Design review: a nanobody against an Arthrobacter helix-turn-helix protein

The target is a Cro/C1-type helix-turn-helix DNA-binding domain-containing protein from an unclassified Arthrobacter, possibly represented here by one domain.

Target sequence: MNKEPAQADNSADVEIADRIMHAMIVKGVNLKALSAETDISYSTLRRSLHQTRDDRRSFSIQELCRIAGALNTPASTLLPDDMAVRSAA

The site spans several helices and their adjoining loops, mixing exposed hydrophobic side chains with charged ones. The binder is a 121-residue nanobody.

Starting sequence: EVQLVESGGGTVQPGGSLRLSCEVSGTGIRINMMGWDRQAPGKQRELVATIEDGTGAIYADSVKGRFAISRDKDKNTVYLEMNNLKPEDTAVYYCDVMVLFLDGGRVRWSWGQGTQVTVSS

Predicted complex (target, then binder):
């Protein structure tokens, strides 16, 4: 198992970024508007959403909640399915 | 898969012009947002310009009026026309793209390898 479950951590970050960007596309919210609505800097959003950068960072729970609010979606919709199931159990 | 290829960089004199191109290739993709960032040595990466369907072009204040972003949807190519170049525009310029994969609905935001722009006398 694990080893580095860097796979799981990287997978989660990549899937969270995917889900956020998908919601942005569906809701018509560009990145500049998301930055303004969440009070997360534009550069921080780019680092956290960009899935191929070596210097990317994970979103905090607080940041995810702000993003979910800005996108008018429950925060659980931004999480990987296995995290949502684990949370529900 | 998606591939990004930047071109058009080079060395010019102050006041000169360059046109950068970035061609995006891939099967079954829809490109939602295309843009350019730049990074000078020892500095943080910064936005230069983006273009998105429905909202048009957005520019950093430092390049507004001098740079123009445009897109050829038939070729999945984004261009950056850079005019009246200044030494402070010297940087590696990166194409970036937000891509929706039609099969499965995944979204990826990726950068190219970059193209060097040098403005010096």
């Amino acid at each position: 198992m694990n080893k580095e479950p860097a796979q799981a951590d990287n997978s989660a970050d990549v899937e969270i970024a995917d889900r956020i960007m998908h919601a942005m596309i569906v809701k018509g919210v560009n990145l500049k508007a998301l930055s303004a609505e969440t009070d997360i800097s534009y550069s921080t959003l780019r680092r956290s959403l960009h899935q191929t950068r070596d210097d990317r960072r994970s979103f905090s729970i607080q940041e995810l909640c702000r993003i979910a609010g800005a996108l008018n979606t429950p925060a659980s919709t931004l999480l990987p399915d296995d995290m949502a199931v684990r949370s529900a159990a | 898969e998606v591939q990004l290829v930047e071109s058009g960089g080079g060395t010019v004199q102050p006041g000169g012009s360059l046109r950068l191109s970035c061609e995006v290739s891939g099967t079954g993709i829809r490109i939602n947002m295309m843009g350019w960032d730049r990074q000078a040595p020892g500095k943080q990466r910064e936005l230069v310009a983006t273009i998105e369907d429905g909202t048009g072009a957005i520019y950093a204040d430092s390049v507004k009026g001098r740079f123009a972003i445009s897109r050829d949807k038939d070729k999945n190519t984004v261009y950056l026309e850079m005019n009246n170049l200044k030494p402070e525009d010297t940087a590696v310029y990166y194409c970036d793209v937000m891509v929706l994969f039609l099969d499965g609905g995944r979204v990826r935001w990726s950068w190219g390898q970059g193209t060097q722009v040098t403005v010096s006398s």

Numbering is sequential along each chain and follows no antibody scheme. At the start, binder CDR3 lies across target M21, I25 and L49 to Q51, CDR2 meets target N30 and K32, and binder D37 and D96 form salt bridges with target R46. All structures and changes in binding are computed, with none measured. Each step mutates the incumbent, the best binder design so far.

1. G105I/V107A alters CDR3. G105 grazes target D18 and H22, while V107 rests on target M21, H22 and I25 and has backbone hydrogen bonds to D18 and Q51. In silico, the pair should lower affinity, and the starting design stays. I105 gains a backbone hydrogen bond to target H22, but A107 loses I25 and its backbone bonds. Alanine is probably too small to cover this hydrophobic patch.

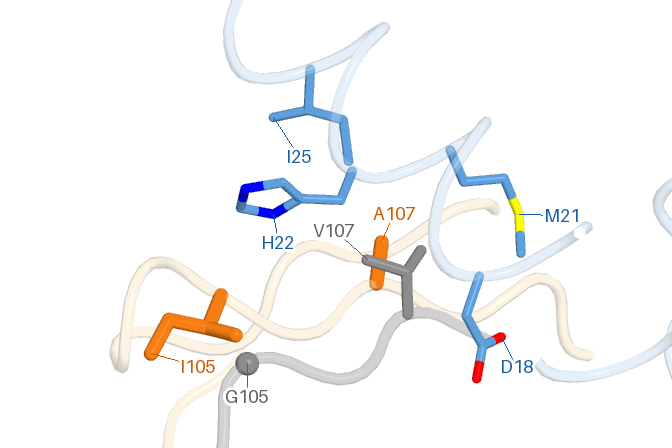
V107A and G105I beside target D18, M21, H22 and I25, with old side chains gray, new ones orange and target residues blue. In every panel, a dashed line is a polar contact in that particular model; the description keeps to bonds found in a majority of the models.

2. T50G/T55I/M98I/V107I spans CDR2 and CDR3. T50 and T55 lightly touch target Y42 and N30 respectively, while M98 and V107 share target M21 and I25. Predicted affinity afterward stands far below the incumbent's, and the set is dropped. The variant cannot be placed reliably on the target, so contacts cannot explain the loss.

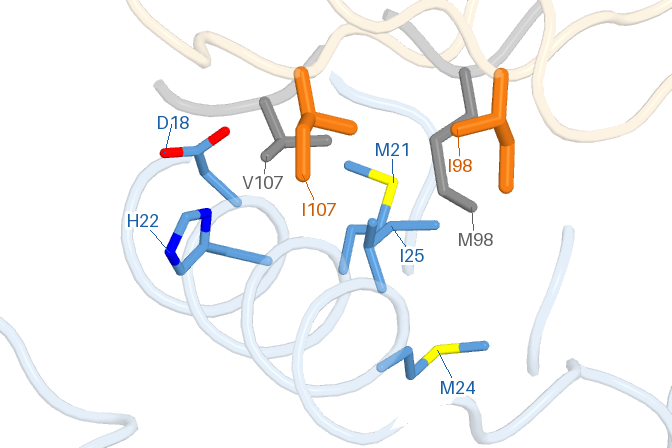
V107I and M98I with target D18, M21, H22, M24 and I25.

3. G104T/W109Y changes a CDR3 glycine with no stable contact and a tryptophan lying against target M21, L31, R46, L49 and H50. Here the pair raises predicted binding and becomes the incumbent. Y109 gives up target L31 but keeps M21, L49 and H50 and hydrogen-bonds to R46, while binder E52 gains contacts with target L31 and K32. T104 remains uninvolved, so tyrosine's combination of ring and hydroxyl is the likelier cause, though it is not tested alone.

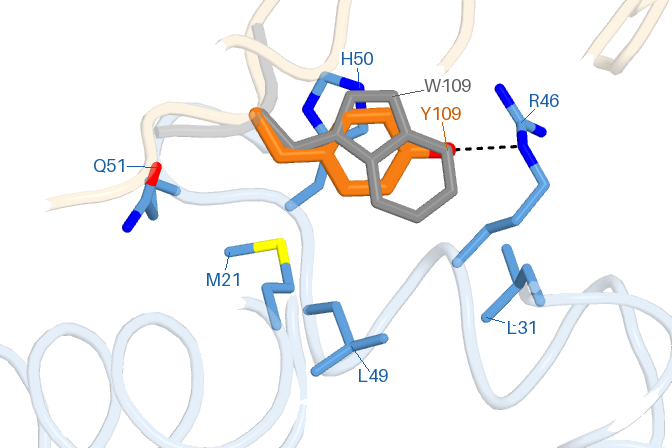
W109Y among target M21, L31, R46, L49, H50 and Q51.

4. N32Y/Y109H replaces a CDR1 asparagine touching target I25 and the tyrosine bonded to target R46. If we introduce both, the model gives much looser binding, and the incumbent stays. Y32 still meets target I25, but H109 holds only M21 and H50, losing L49 and its hydrogen bonds. The smaller, more polar ring may be unable to span this pocket.

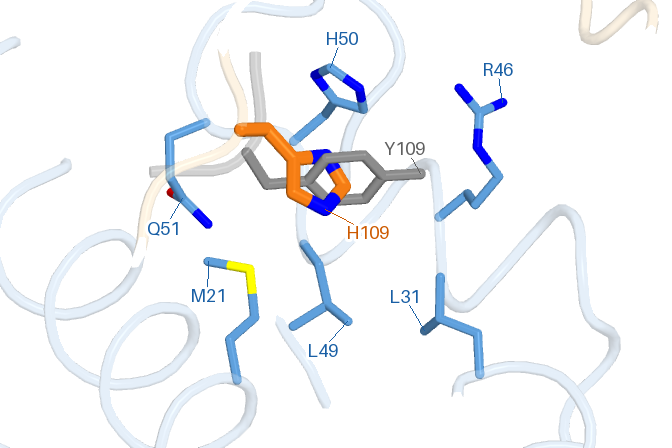
Y109H among target M21, L31, R46, L49, H50 and Q51.

5. E52P/G54Y alters CDR2, where E52 lies against target N30 and L31 and hydrogen-bonds to the backbone of L31 and K32. Binder G54 only brushes target N30. The prediction for this pair: likely a far poorer binder than the incumbent. No dependable pose emerges. Proline cannot reproduce glutamate's side-chain bonds, and either mutation could distort the loop.

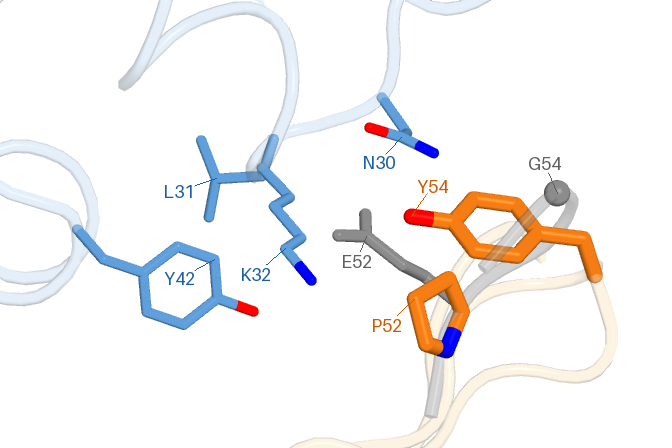
E52P and G54Y, overlaid on the incumbent's pose, near target N30, L31, K32 and Y42.

6. E52L/R106H replaces the same backbone-binding glutamate and a CDR3 arginine that forms a salt bridge with target D18. With both in place, the modelled binder appears to fall far short of the incumbent. Its placement is unresolved. Leucine has no side-chain hydrogen-bond acceptor and histidine is mostly uncharged, so polar anchors are plausibly lost in both loops.

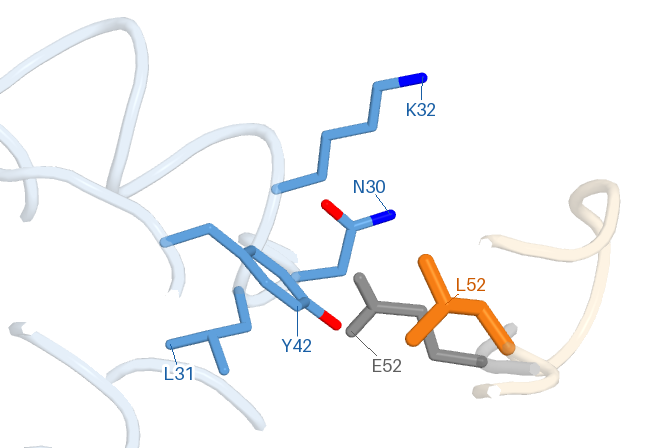
E52L, overlaid on the incumbent's pose, near target N30, L31, K32 and Y42.

7. G105L/Y109E changes the glycine skirting target D18 and H22 and the tyrosine seated among target M21, R46, L49 and H50. In silico, this should lower affinity sharply, and it is discarded. L105 hardly reaches target H22, and E109 retains only H50 and a backbone bond to Q51. No salt bridge from E109 to target R46 appears, suggesting that a complementary charge cannot substitute for the ring's packing.

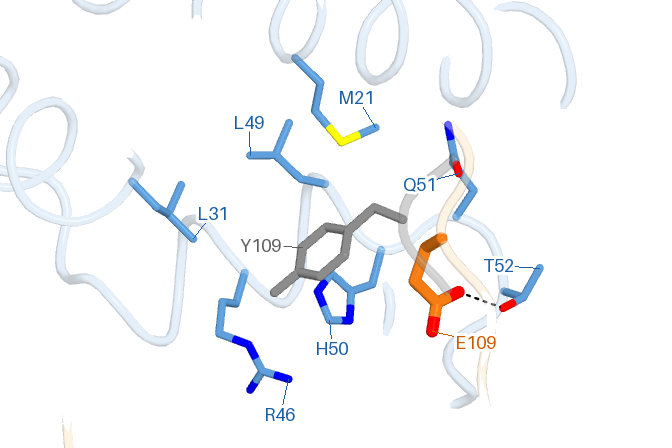
Y109E with target M21, L31, R46 and L49 to T52.

8. N32Y/G105D changes the asparagine on target I25 and the glycine at the edge of target D18 and H22. Computed affinity stands above the incumbent's, and both mutations carry forward. Y32 stays on target I25, D105 settles against target H22, and binder R108 gains a salt bridge to target D18, although a few other contacts lapse. Fuller coverage of this helix may explain the gain, with either mutation contributing. The result also points toward Y109H as the liability in step 4.

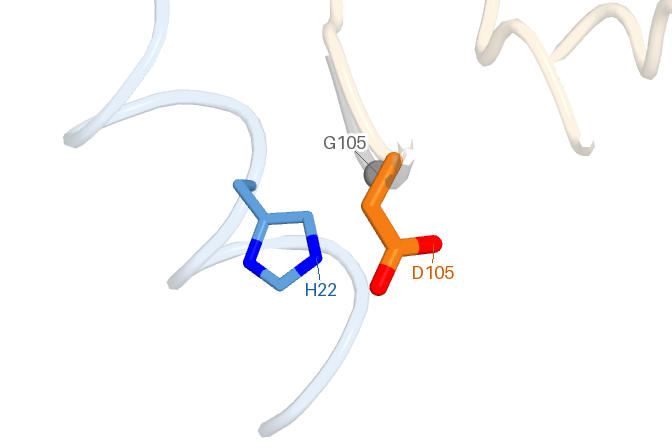
G105D beside target H22.

9. M33I/D53N/G54T/T55A alters CDR1 and CDR2. M33 touches target L31, D53 and T55 graze target N30, and G54 has no lasting contact. Here the set raises predicted binding and becomes the incumbent. I33 keeps target L31, T54 hydrogen-bonds to target N30, A55 meets target K32, and N53 has no stable partner. Binder M98 also picks up target I25. A closer CDR2 fit is a plausible cause, but no single mutation can be credited.

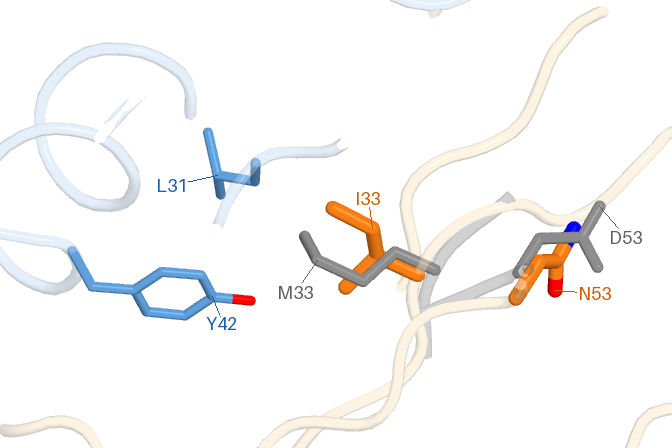
M33I and D53N with target L31 and Y42.

10. D96A/Y109G truncates two CDR3 residues. D96 pairs with target R46 and touches H50, while Y109 contacts both of these plus target M21 and L49. If we introduce the pair, we expect far looser binding, so the incumbent stays. The model finds no convincing pose, plausibly because a salt bridge and a large packing surface vanish together.

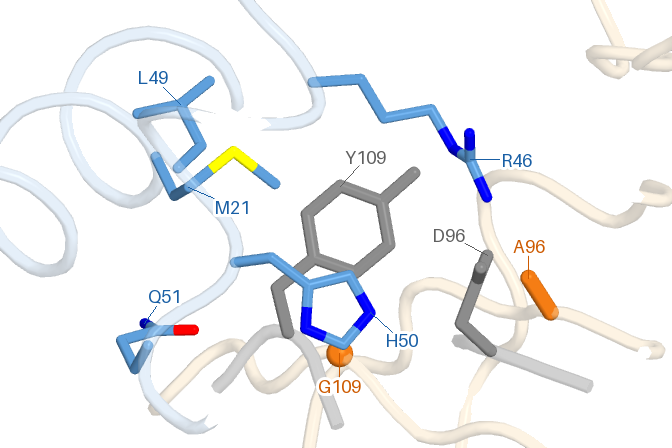
Y109G and D96A with target M21, R46, L49, H50 and Q51.

11. I33V/I58L/D96W/Y109R changes I33 on target L31, I58 on target K32 and Y42, and the same two partners of target R46. The forecast: likely a much poorer binder than the incumbent. Its contacts cannot be assigned. The first two mutations are conservative, so suspicion falls on removing an acid and adding a positive charge beside the target's arginine.

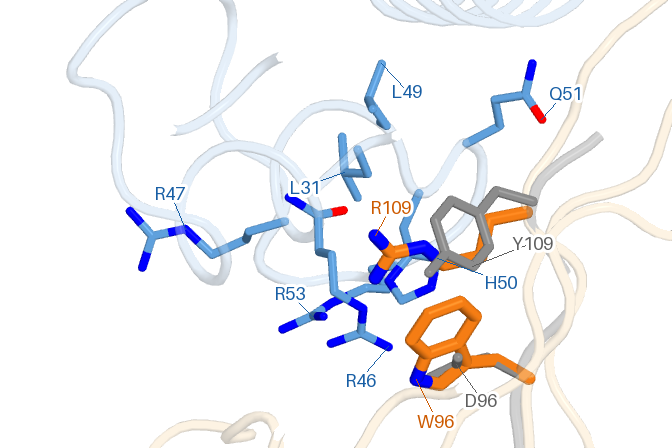
Y109R and D96W, overlaid on the incumbent's pose, near target R46, L49, H50, Q51 and R53.

12. A55R/D96L replaces the alanine against target K32 and the aspartate paired with target R46. With these in place, the binder is predicted to underperform the incumbent by a wide margin. There is no trustworthy pose, even with Y109 intact. Leucine cannot form the salt bridge and arginine may repel target K32, so either could be responsible.

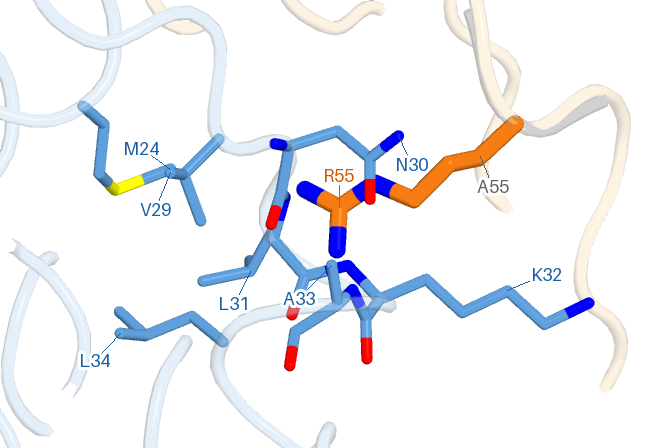
A55R, overlaid on the incumbent's pose, near target M24 and V29 to L34.

13. T50P/L100Y changes T50, which now hydrogen-bonds to target Y42 and lies against Y42 and R46, and L100, which skims target H22 and I25. In silico, the pair should leave affinity about the same, and the incumbent is retained. P50 keeps the packing without the hydrogen bond, and Y100 rests on target I25. That bond may be dispensable, or the added packing may offset its loss.

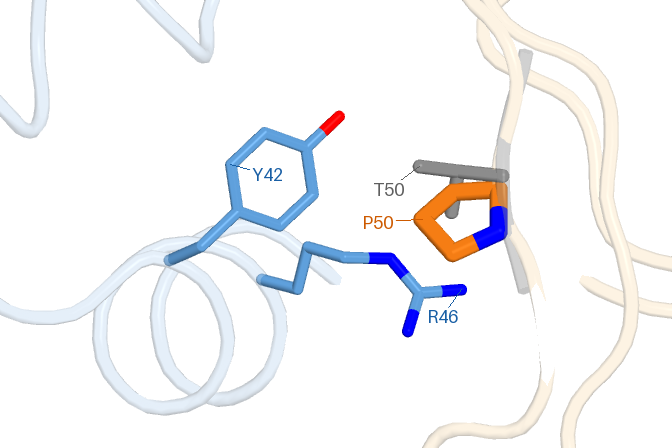
T50P beside target Y42 and R46.

14. A55Y/Y109K changes the alanine on target K32 and the tyrosine spanning target M21, R46, L49 and H50. Modelled affinity stands far below the incumbent's. No reliable complex is obtained. Lysine would bring a like charge near target R46 while removing the ring, and a tyrosine at binder position 55 could add crowding.

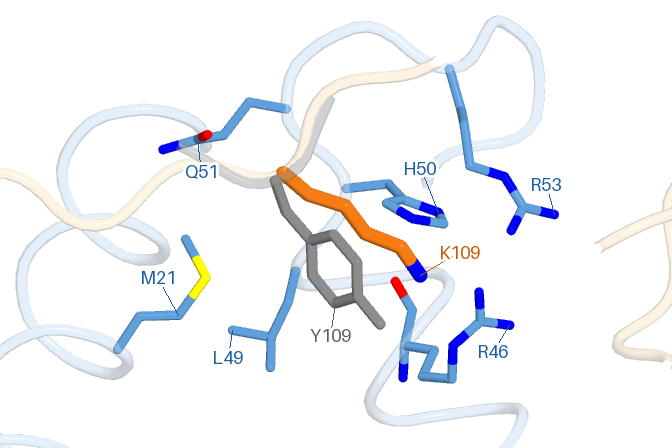
Y109K, overlaid on the incumbent's pose, near target M21, R46, L49, H50, Q51 and R53.

15. Y32W/I58L/D96F/R108N changes Y32 on target I25, I58 on target K32 and Y42, D96 on target R46 and H50, and R108, now only grazing target M21 and Q51. Here the set greatly lowers predicted binding and is dropped. The pose is too uncertain to interpret. Loss of the D96 salt bridge is a recurring suspect, though the other mutations may contribute.

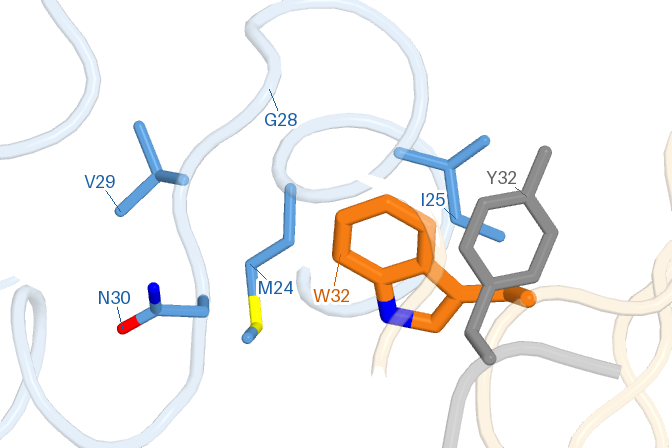
Y32W with target M24, I25, G28, V29 and N30.

16. T50I/D96Y replaces the threonine against target Y42 and R46 and the aspartate paired with that arginine. If we introduce both, the expected result is far looser binding, and the incumbent stays. The model settles on no clear pose. Since step 13 tolerates losing the threonine hydroxyl, the missing acid seems the likelier cause, although isoleucine's bulk may also matter.

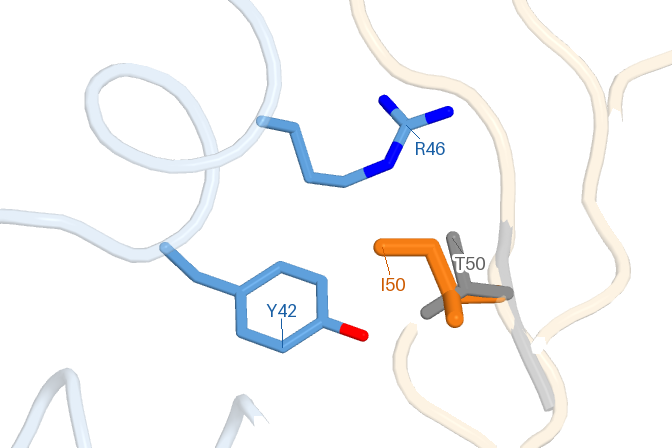
T50I, overlaid on the incumbent's pose, near target Y42 and R46.

The best design overall comes from step 9 and carries N32Y/M33I/D53N/G54T/T55A/G104T/G105D/W109Y. It is predicted to bind far better than the start, with moderate confidence in the modelled interface.

Final sequence: EVQLVESGGGTVQPGGSLRLSCEVSGTGIRIYIMGWDRQAPGKQRELVATIENTAGAIYADSVKGRFAISRDKDKNTVYLEMNNLKPEDTAVYYCDVMVLFLDTDRVRYSWGQGTQVTVSS

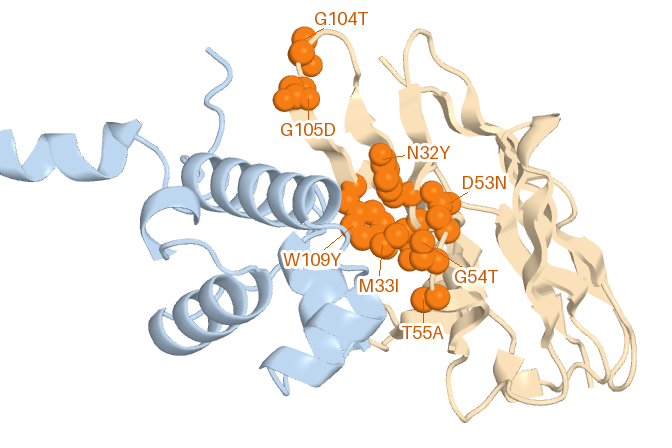
The final complex, with the target pale blue, the binder pale orange and side chains that differ from the start as orange spheres.

The predictions favor a binder organized around target R46, with aspartates at binder positions 37 and 96 and a large aromatic at 109. Tyrosine suits that position, bonding to the arginine while covering target M21, L49 and H50. Binder M98 and V107 supply hydrophobic cover for target M21 and I25, flanked by Y32 on target I25, I33 on target L31, D105 on target H22 and a basic R106 facing target E15 and D18. In CDR2, the favored arrangement is E52 against the backbone of target L31 and K32, with small T54 and A55 beside target N30 and K32.

The predictions argue against small, charged or histidine side chains at binder position 109, hydrophobic replacements for E52 or D96, bulky residues at 55, and trimming V107. Every step combines mutations, so these preferences are inferences, best supported at positions 96 and 109, where the pattern repeats.